# Designing a minibinder for a Symploca protein

The target is a Rho termination factor-like N-terminal domain-containing protein from unclassified Symploca.

Target sequence, possibly a single domain: MQLKELRQKAKSLGVIRYSKLRKAELEWLILKRERGQSIPLKHLKPQLILKQLTQKPAWEWERVELSALSCKCLEALSYIMGIPKSGKKEEKIQRLLDMAEVRKAIQEFKPPERISSTDPNERDNWKQICDVAQQLADKYLGRELRAFCLKVKRFAVSTKWGMAMSLLSWRSECNARGQRFVQEMRTARKQIKQQENQQVVQQLAA

Starting binder sequence: SRLQDIFDIVEILEFAFQENPEAMGLIEEFLSQALSVLRRLGAGSPEAERQVAELFDDFAADFREVFRRRQAQLQ

Predicted starting complex, target first:
Amino acid sequence: MQLKELRQKAKSLGVIRYSKLRKAELEWLILKRERGQSIPLKHLKPQLILKQLTQKPAWEWERVELSALSCKCLEALSYIMGIPKSGKKEEKIQRLLDMAEVRKAIQEFKPPERISSTDPNERDNWKQICDVAQQLADKYLGRELRAFCLKVKRFAVSTKWGMAMSLLSWRSECNARGQRFVQEMRTARKQIKQQENQQVVQQLAA
Amino acid sequence: SRLQDIFDIVEILEFAFQENPEAMGLIEEFLSQALSVLRRLGAGSPEAERQVAELFDDFAADFREVFRRRQAQLQ
């Protein structure tokens, strides 16, 4: 492959300063991309770094990757994460890392196999859930907890502790016992939406 | 300008999500609506800027849902 063709291919891969790279370096970078391997951040345009970040879970994002983004890329990422875009570059990065950490903590919470406040054998598990809820309420902002409640279709109650409990109950309900409850909730919501749609249709026909 | 910031953000999202048809559909709809406003009212108009910003807020809400679904698929 001629150098001109290698440079054009590197350009299409988002490599910066490709005109200063030797043929062997270009071939090496192109080979890594063809093997699905990451190339060094110093060779990547910020927009391509952003594209790669959107292709993996947010809790796998690293500060070094976010620091390699332009402020405009960080604002774009903040917009799609639903958090404020304002502030200095470091403030934008920190808010993104905090939001990813909240999502990871909720995802990694492993509820006990049984959840019953009335079962004597399960009272220690219930107290443990309440303690974890308090730790989440202490660690995260109310708006972050509210955003997660809305993402998982839980009621966003007025207190941080209440929102944390709602998220932990949702995680507990997503184990084997809880999947039936979630399915029943989805069915009931669909029926309510169908009734609302029928009322709208009757009003339009009038 | 605020309009340039909006279009810069959309351009960045277009590149990052160019392989996602649902995301690209939202981008194309926003651009069509925003260009219509700019042709009608002029790019220097404060009213045009306000209307495009409102369109962008609606677009952003829909785009966040697309991103949320993509993130769930990666887990």

All structures and binding effects here are computed, and only experiments could confirm them.

## 1. Glutamine 71 to arginine

Q: The binder's Gln71, in helix 3, hydrogen-bonds to the backbone of target Lys56 and Ala58 and rests on Pro57. What happens if it becomes arginine?

A: The mutant is predicted to bind far worse, so the start remains the working design. No reliable pose emerges. Arginine is longer and its side chain cannot accept hydrogen bonds, so it probably fits this backbone poorly.

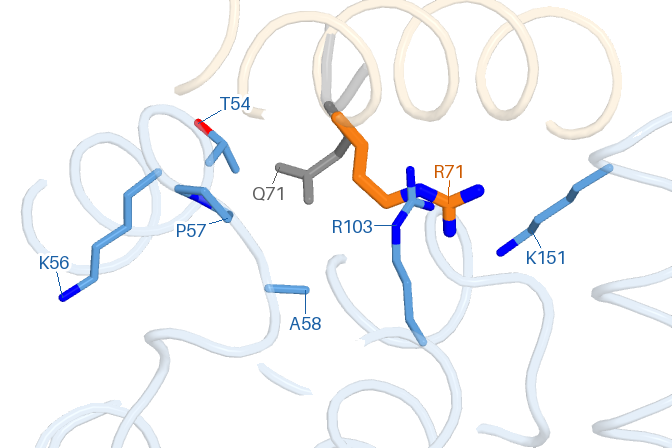
Glutamine 71 to arginine, overlaid on the earlier pose, with the old side chain gray, the new one orange and target residues, including Lys56, Pro57 and Ala58, blue. Throughout, dashed lines are the polar contacts of just the one model drawn; the text goes by what most predictions agree on, which may be fewer bonds.

## 2. Leucine 74 to isoleucine, glutamine 75 to lysine

Q: At the binder's tail, Leu74 touches target Gln55, Lys56 and Pro57, while Gln75 touches target Trp59. How do isoleucine and lysine compare?

A: Predicted binding barely changes, and neither edit is kept. In a shifted pose, Ile74 retains target Gln55 and Lys56, while Lys75 has no lasting partner. The lost contacts may contribute little.

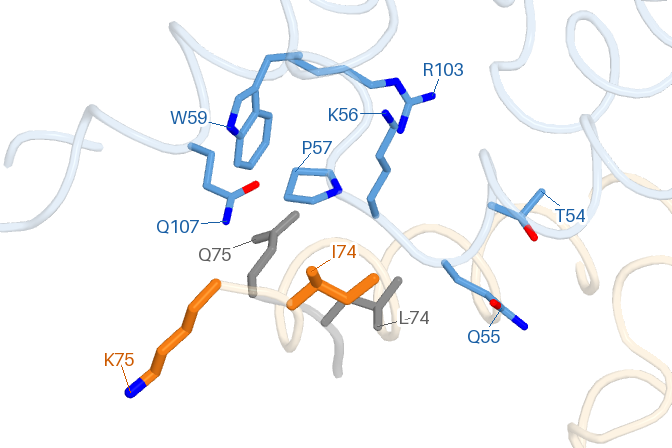
Leucine 74 to isoleucine and glutamine 75 to lysine, near target Gln55, Lys56, Pro57 and Trp59.

## 3. Alanine 72 to aspartate

Q: Binder Ala72, in helix 3, makes no consistent contact. What does aspartate do here?

A: The modelled interaction stays about as strong, and the edit is dropped. The binder shifts, and Asp72 forms a salt bridge with target Arg171, perhaps only repaying the cost of taking water from those charges.

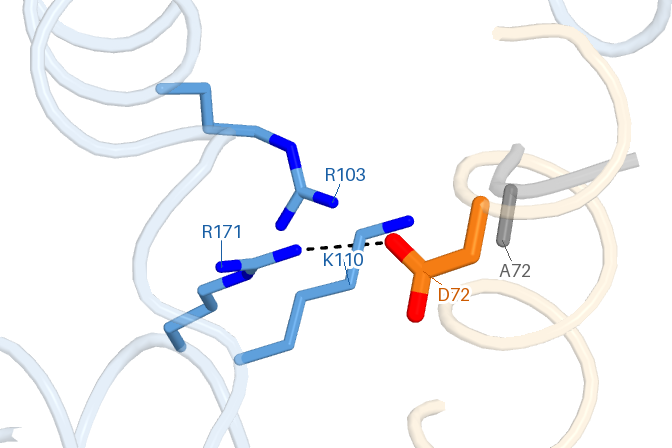
Alanine 72 to aspartate, with target Arg103, Lys110 and Arg171.

## 4. Phenylalanine 15 to glycine, arginine 64 to glutamate

Q: Binder Phe15, in helix 1, lies against target Gln47 and Leu48. Binder Arg64, in helix 3, hydrogen-bonds to the backbone of target Tyr79 and touches Ile80 and Gly82. What if they become glycine and glutamate?

A: The pair is predicted to impair binding severely and is discarded. The binder cannot be placed with confidence. Glycine may loosen the helix, and glutamate cannot donate arginine's hydrogen bond; either could be responsible.

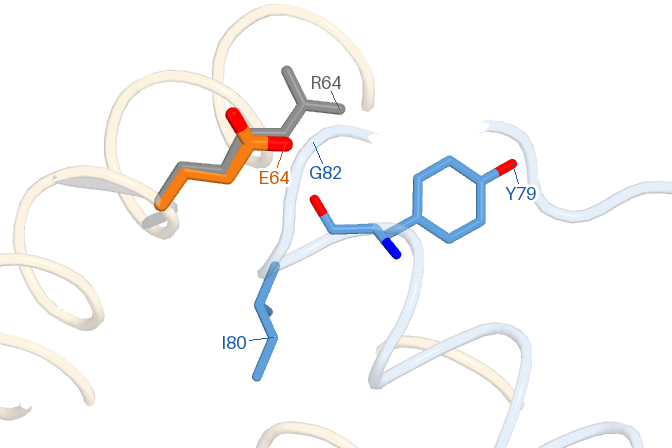
Arginine 64 to glutamate, overlaid on the earlier pose beside target Tyr79, Ile80 and Gly82.

## 5. Glutamine 75 to leucine

Q: Binder Gln75 leans on target Trp59. Does a nonpolar leucine make a difference?

A: The mutant is predicted to bind about equally well, so glutamine stays. Leu75 touches target Pro57 as well as Trp59, but a chain end may be too mobile to profit.

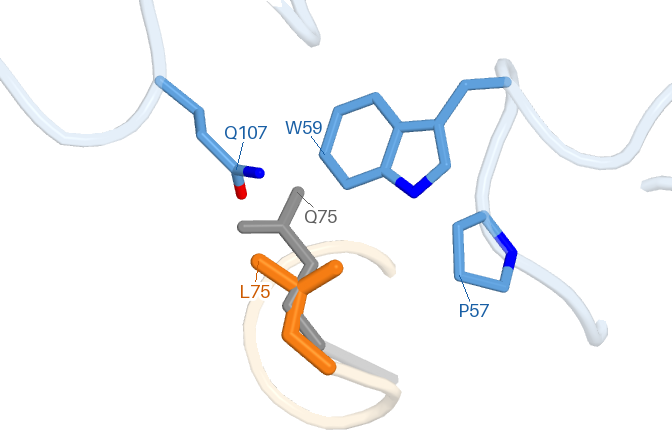
Glutamine 75 to leucine, near target Pro57, Trp59 and Gln107.

## 6. Glutamine 18 to serine, arginine 68 to aspartate

Q: Gln18, in a binder loop, only grazes target Lys51, and Arg68, in helix 3, has no regular partner. What do serine and aspartate bring?

A: This mutant is predicted to bind better and becomes the working design. The pose shifts, Ser18 hydrogen-bonds to target Lys51, and Asp68 forms a salt bridge with target Arg103. An acid plausibly suits that positive neighbour, though neither edit is tested alone.

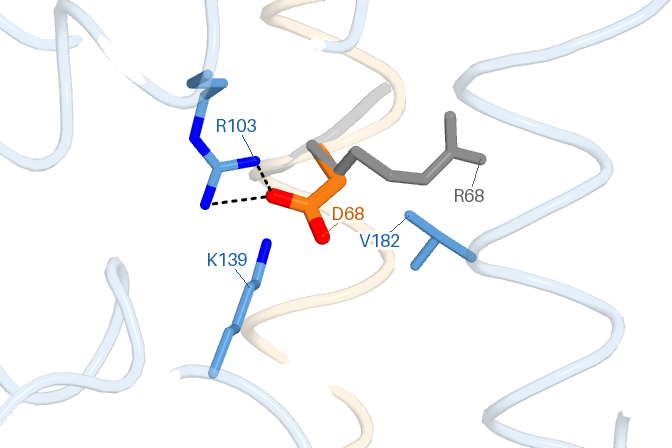
Arginine 68 to aspartate, with target Arg103, Lys139 and Val182.

## 7. Alanine 16 to valine

Q: Binder Ala16, in helix 1, sits against target Leu50 and Lys51. How does the bulkier valine fare?

A: The modelled interaction gets stronger, and the edit is carried forward. Val16 keeps those contacts and reaches target Thr54, probably filling spare room. Meanwhile, binder Ser18 and Glu19 lose their polar links to target Lys51, and binder Gln75 leaves target Trp59, suggesting these are dispensable.

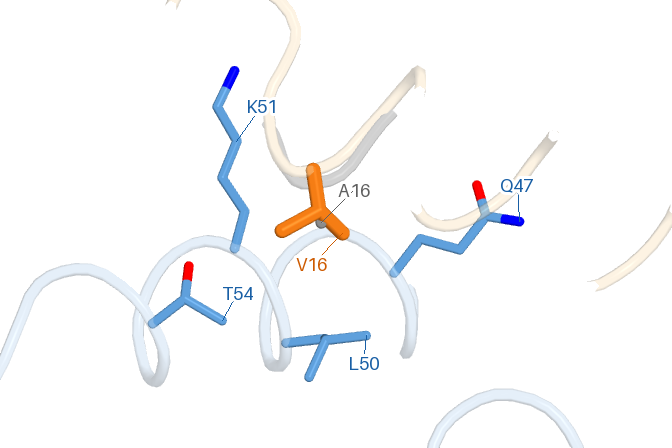
Alanine 16 to valine, among target Gln47, Leu50, Lys51 and Thr54.

## 8. Alanine 60 to isoleucine

Q: Binder Ala60, in helix 3, has no stable contact with the target. What follows if it becomes isoleucine?

A: The edit is predicted to improve binding and joins the working design. Ile60 meets target Tyr79, and binder Ile9 gains contact with target Lys72 and Glu75. The larger nonpolar side chain likely covers ring surface that alanine cannot reach.

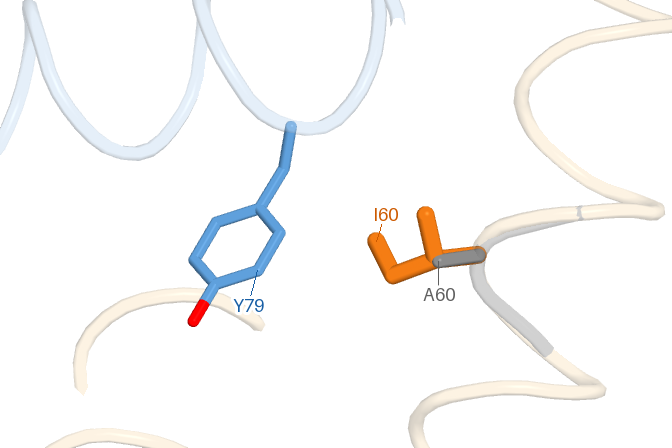
Alanine 60 to isoleucine, beside target Tyr79.

## 9. Isoleucine 9 to tyrosine, phenylalanine 17 to isoleucine

Q: In binder helix 1, Ile9 touches target Lys72, Glu75, Ala76 and Tyr79, while Phe17 touches target Thr54 and Ile80. What if they become tyrosine and isoleucine?

A: The mutant is expected to be a much weaker binder and is set aside. Tyr9 keeps the same neighbours and hydrogen-bonds to target Glu75, but Ile17 loses touch with the target. The pose shifts, costing binder Asp8, Val16 and Phe67 some packing. Losing the ring at 17 is a possible cause.

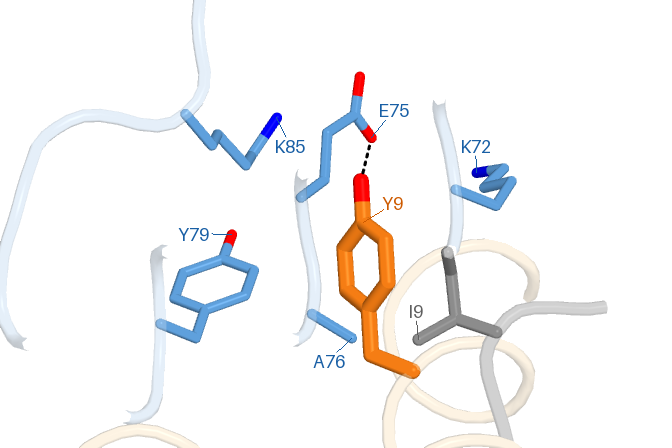
Isoleucine 9 to tyrosine in the double mutant, near target Lys72, Glu75, Ala76 and Tyr79.

## 10. Phenylalanine 15 to glutamate

Q: Binder Phe15 now rests only on target Gln47. How does an acid compare?

A: Predicted binding is similar, so phenylalanine stays. Glu15 still touches target Gln47 and forms a salt bridge with Lys45, while binder Val16 loses target Thr54. Gain and loss may cancel.

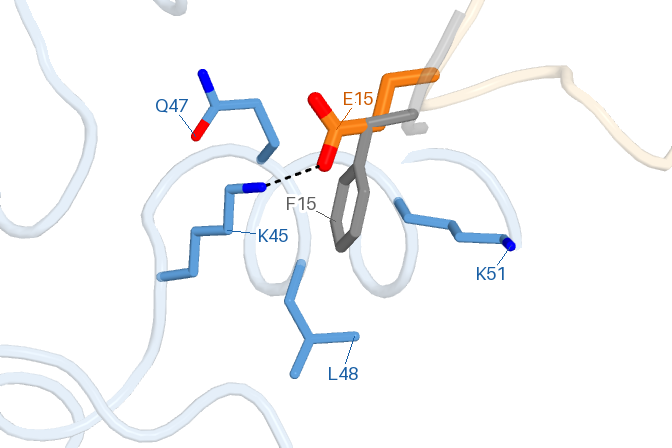
Phenylalanine 15 to glutamate, with target Lys45, Gln47, Leu48 and Lys51.

## 11. Aspartate 62 to tyrosine, phenylalanine 67 to leucine

Q: In binder helix 3, Asp62 forms a salt bridge with target Lys190, and Phe67 nestles among target Thr54, Trp61, Ile80 and Met81. What do tyrosine and leucine do?

A: The modelled interaction gets weaker, and both edits are dropped. In the altered pose, Tyr62 has no steady partner and Leu67 touches target Val182 instead. Binder Gln71 loses its backbone hydrogen bonds, and Phe63 leaves target Ile80. Either edit might unseat the helix.

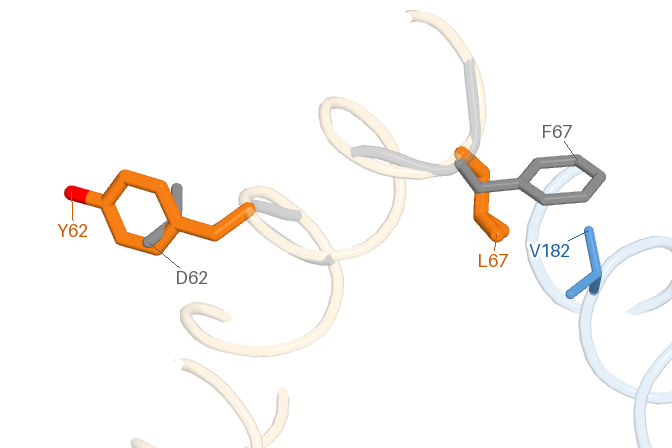
Phenylalanine 67 to leucine and aspartate 62 to tyrosine, with target Val182.

## 12. Isoleucine 9 to tyrosine

Q: Binder Ile9 lies against target Lys72, Glu75, Ala76 and Tyr79. What does tyrosine do on its own?

A: It is predicted to leave binding about the same and is not adopted. Tyr9 again keeps those neighbours and hydrogen-bonds to target Glu75, while binder Asp8 trades packing for a salt bridge with target Lys72. This points to the Phe17 edit, alone or in combination, as the problem in mutant 9.

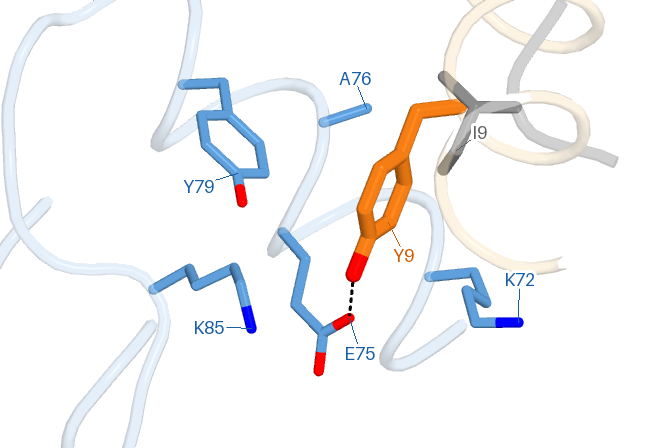
Isoleucine 9 to tyrosine alone, near target Lys72, Glu75, Ala76 and Tyr79.

## 13. Phenylalanine 56 to isoleucine

Q: Binder Phe56, in helix 3, presses against target Tyr79. What happens with isoleucine?

A: The mutant is predicted to bind worse, so Phe56 remains. Ile56 makes no lasting contact, binder Ile6 now touches target Tyr79, and binder Ile9 loses target Lys72. A broad ring probably covers the tyrosine better than a short, branched side chain.

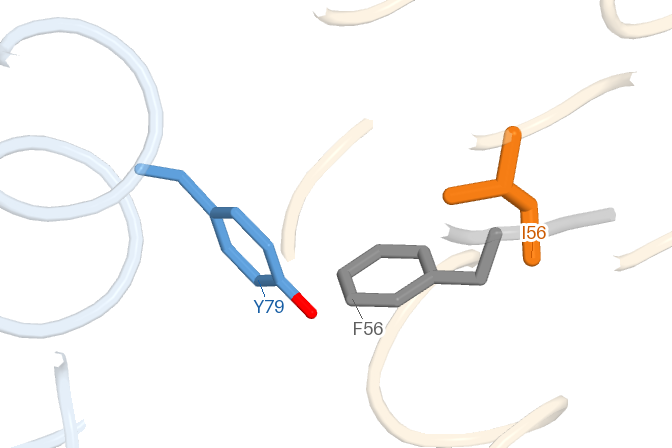
Phenylalanine 56 to isoleucine, beside target Tyr79.

## 14. Phenylalanine 67 to tyrosine

Q: Binder Phe67 contacts target Thr54, Trp61, Ile80 and Met81. Does adding a hydroxyl matter?

A: Expected binding hardly moves, and the working design stands. Tyr67 retains only target Thr54 and Ile80, while binder Gln71 gains a hydrogen bond to the Thr54 backbone. Keeping an aromatic ring may be enough here.

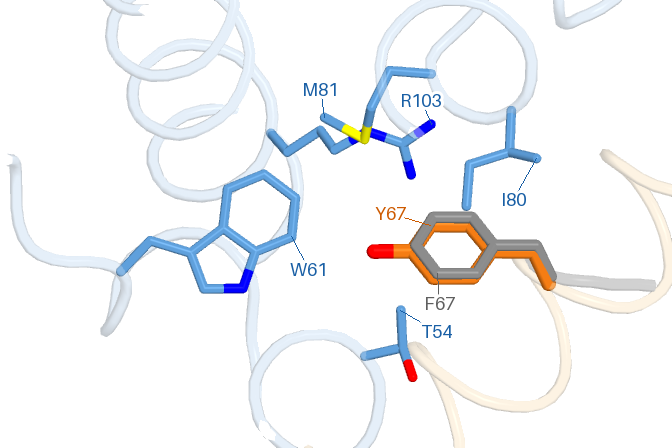
Phenylalanine 67 to tyrosine, among target Thr54, Trp61, Ile80 and Met81.

## 15. Alanine 61 to phenylalanine

Q: Binder Ala61, in helix 3, has no persistent target contact. What does a large ring change?

A: The mutant is expected to be a comparable binder and is not kept. The pose shifts, yet Phe61 also finds no steady partner, so its bulk apparently goes unused.

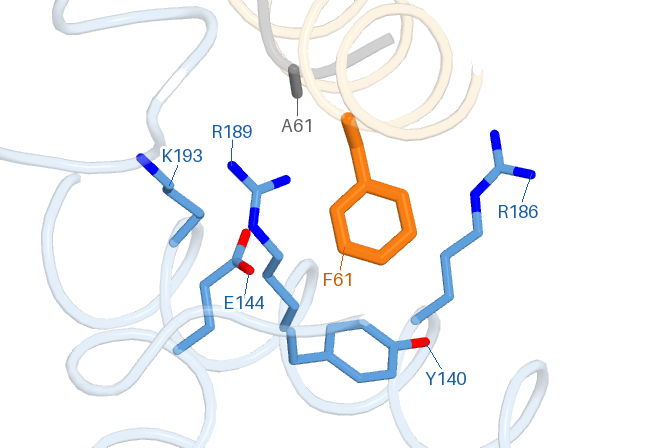
Alanine 61 to phenylalanine, with target Tyr140, Arg186 and Arg189.

## 16. Leucine 13 to tryptophan, phenylalanine 63 to tryptophan

Q: Binder Leu13 and Phe63 meet target Ile80 from helices 1 and 3. What if both become tryptophan?

A: The modelled interaction gets much weaker, and neither edit is retained. Both tryptophans touch target Ile80, and Trp13 adds target Ala76 and Tyr79. However, the binder shifts, its Arg64 leaving target Gly82 and its Phe67 leaving target Met81. Crowding is plausible, though the contacts alone do not explain so large a drop.

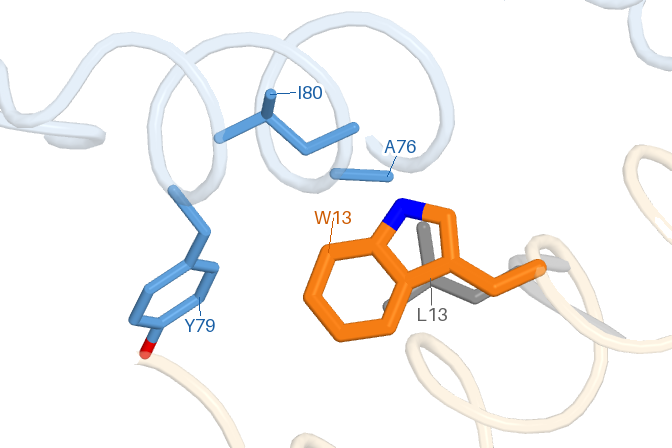
Leucine 13 to tryptophan, near target Ala76, Tyr79 and Ile80.

## 17. Aspartate 8 to lysine, phenylalanine 56 to valine

Q: Binder Asp8, in helix 1, touches target Lys72, and binder Phe56 touches target Tyr79. How do lysine and valine fare?

A: They are predicted to impair binding greatly and are left behind. Lys8 has no stable contact, although Val56 still reaches target Tyr79 in a shifted pose. Binder Ile9 and Arg64 lose some packing. Repulsion from target Lys72 and the missing ring may both contribute.

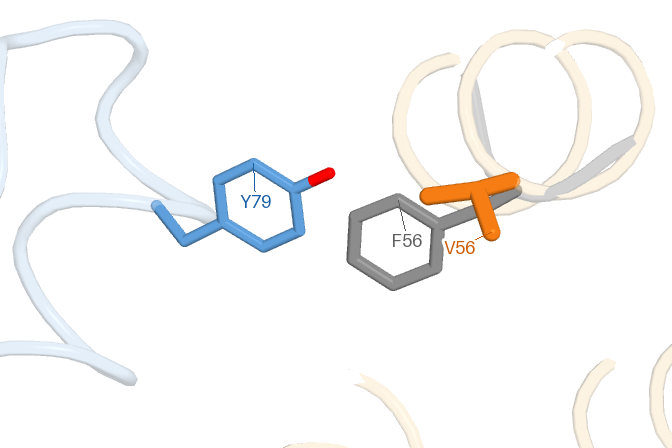
Phenylalanine 56 to valine, beside target Tyr79.

## What this target wants from a binder

The best design is mutant 8, predicted to bind far better than the start, with a confidently modelled interface. It carries alanine 16 to valine, glutamine 18 to serine, alanine 60 to isoleucine and arginine 68 to aspartate.

Final sequence: SRLQDIFDIVEILEFVFSENPEAMGLIEEFLSQALSVLRRLGAGSPEAERQVAELFDDFIADFREVFDRRQAQLQ

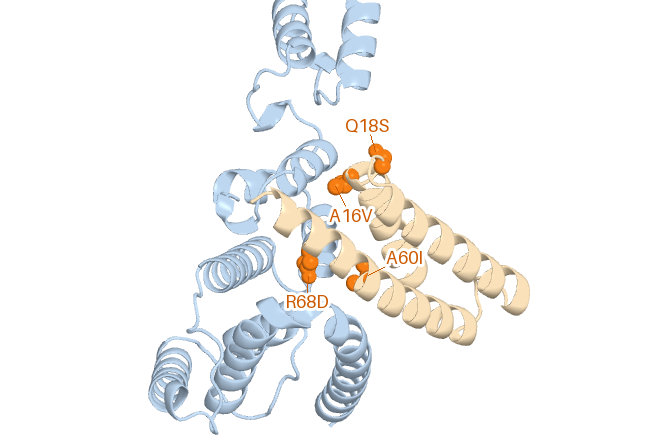
The final complex, with the target pale blue, the binder pale orange and side chains that differ from the start as orange spheres.

The predictions favor a nonpolar face on binder helices 1 and 3, covering target Thr54, Tyr79 and Ile80. On the binder, that means aromatic rings at 17, 56 and 67, valine at 16 and isoleucine at 60, with Leu13 and Phe63 alongside. The case for 13, 17, 63 and 67 leans on paired edits.

Around this face, they favor binder Gln71, and probably Arg64, for hydrogen bonds to the target backbone. Acids at binder positions 5, 8, 62, 65 and 68 face the target's positive Lys72, Lys190, Arg186 and Arg103, though none is tested alone. Binder positions 9, 15, 61, 72, 74 and 75 tolerate some change without predicted gain.

The predictions argue against arginine at 71, a small branched residue at 56, and tryptophans at both 13 and 63. More tentatively, they disfavor glycine at 15 and reversing the charge at 8 or 64.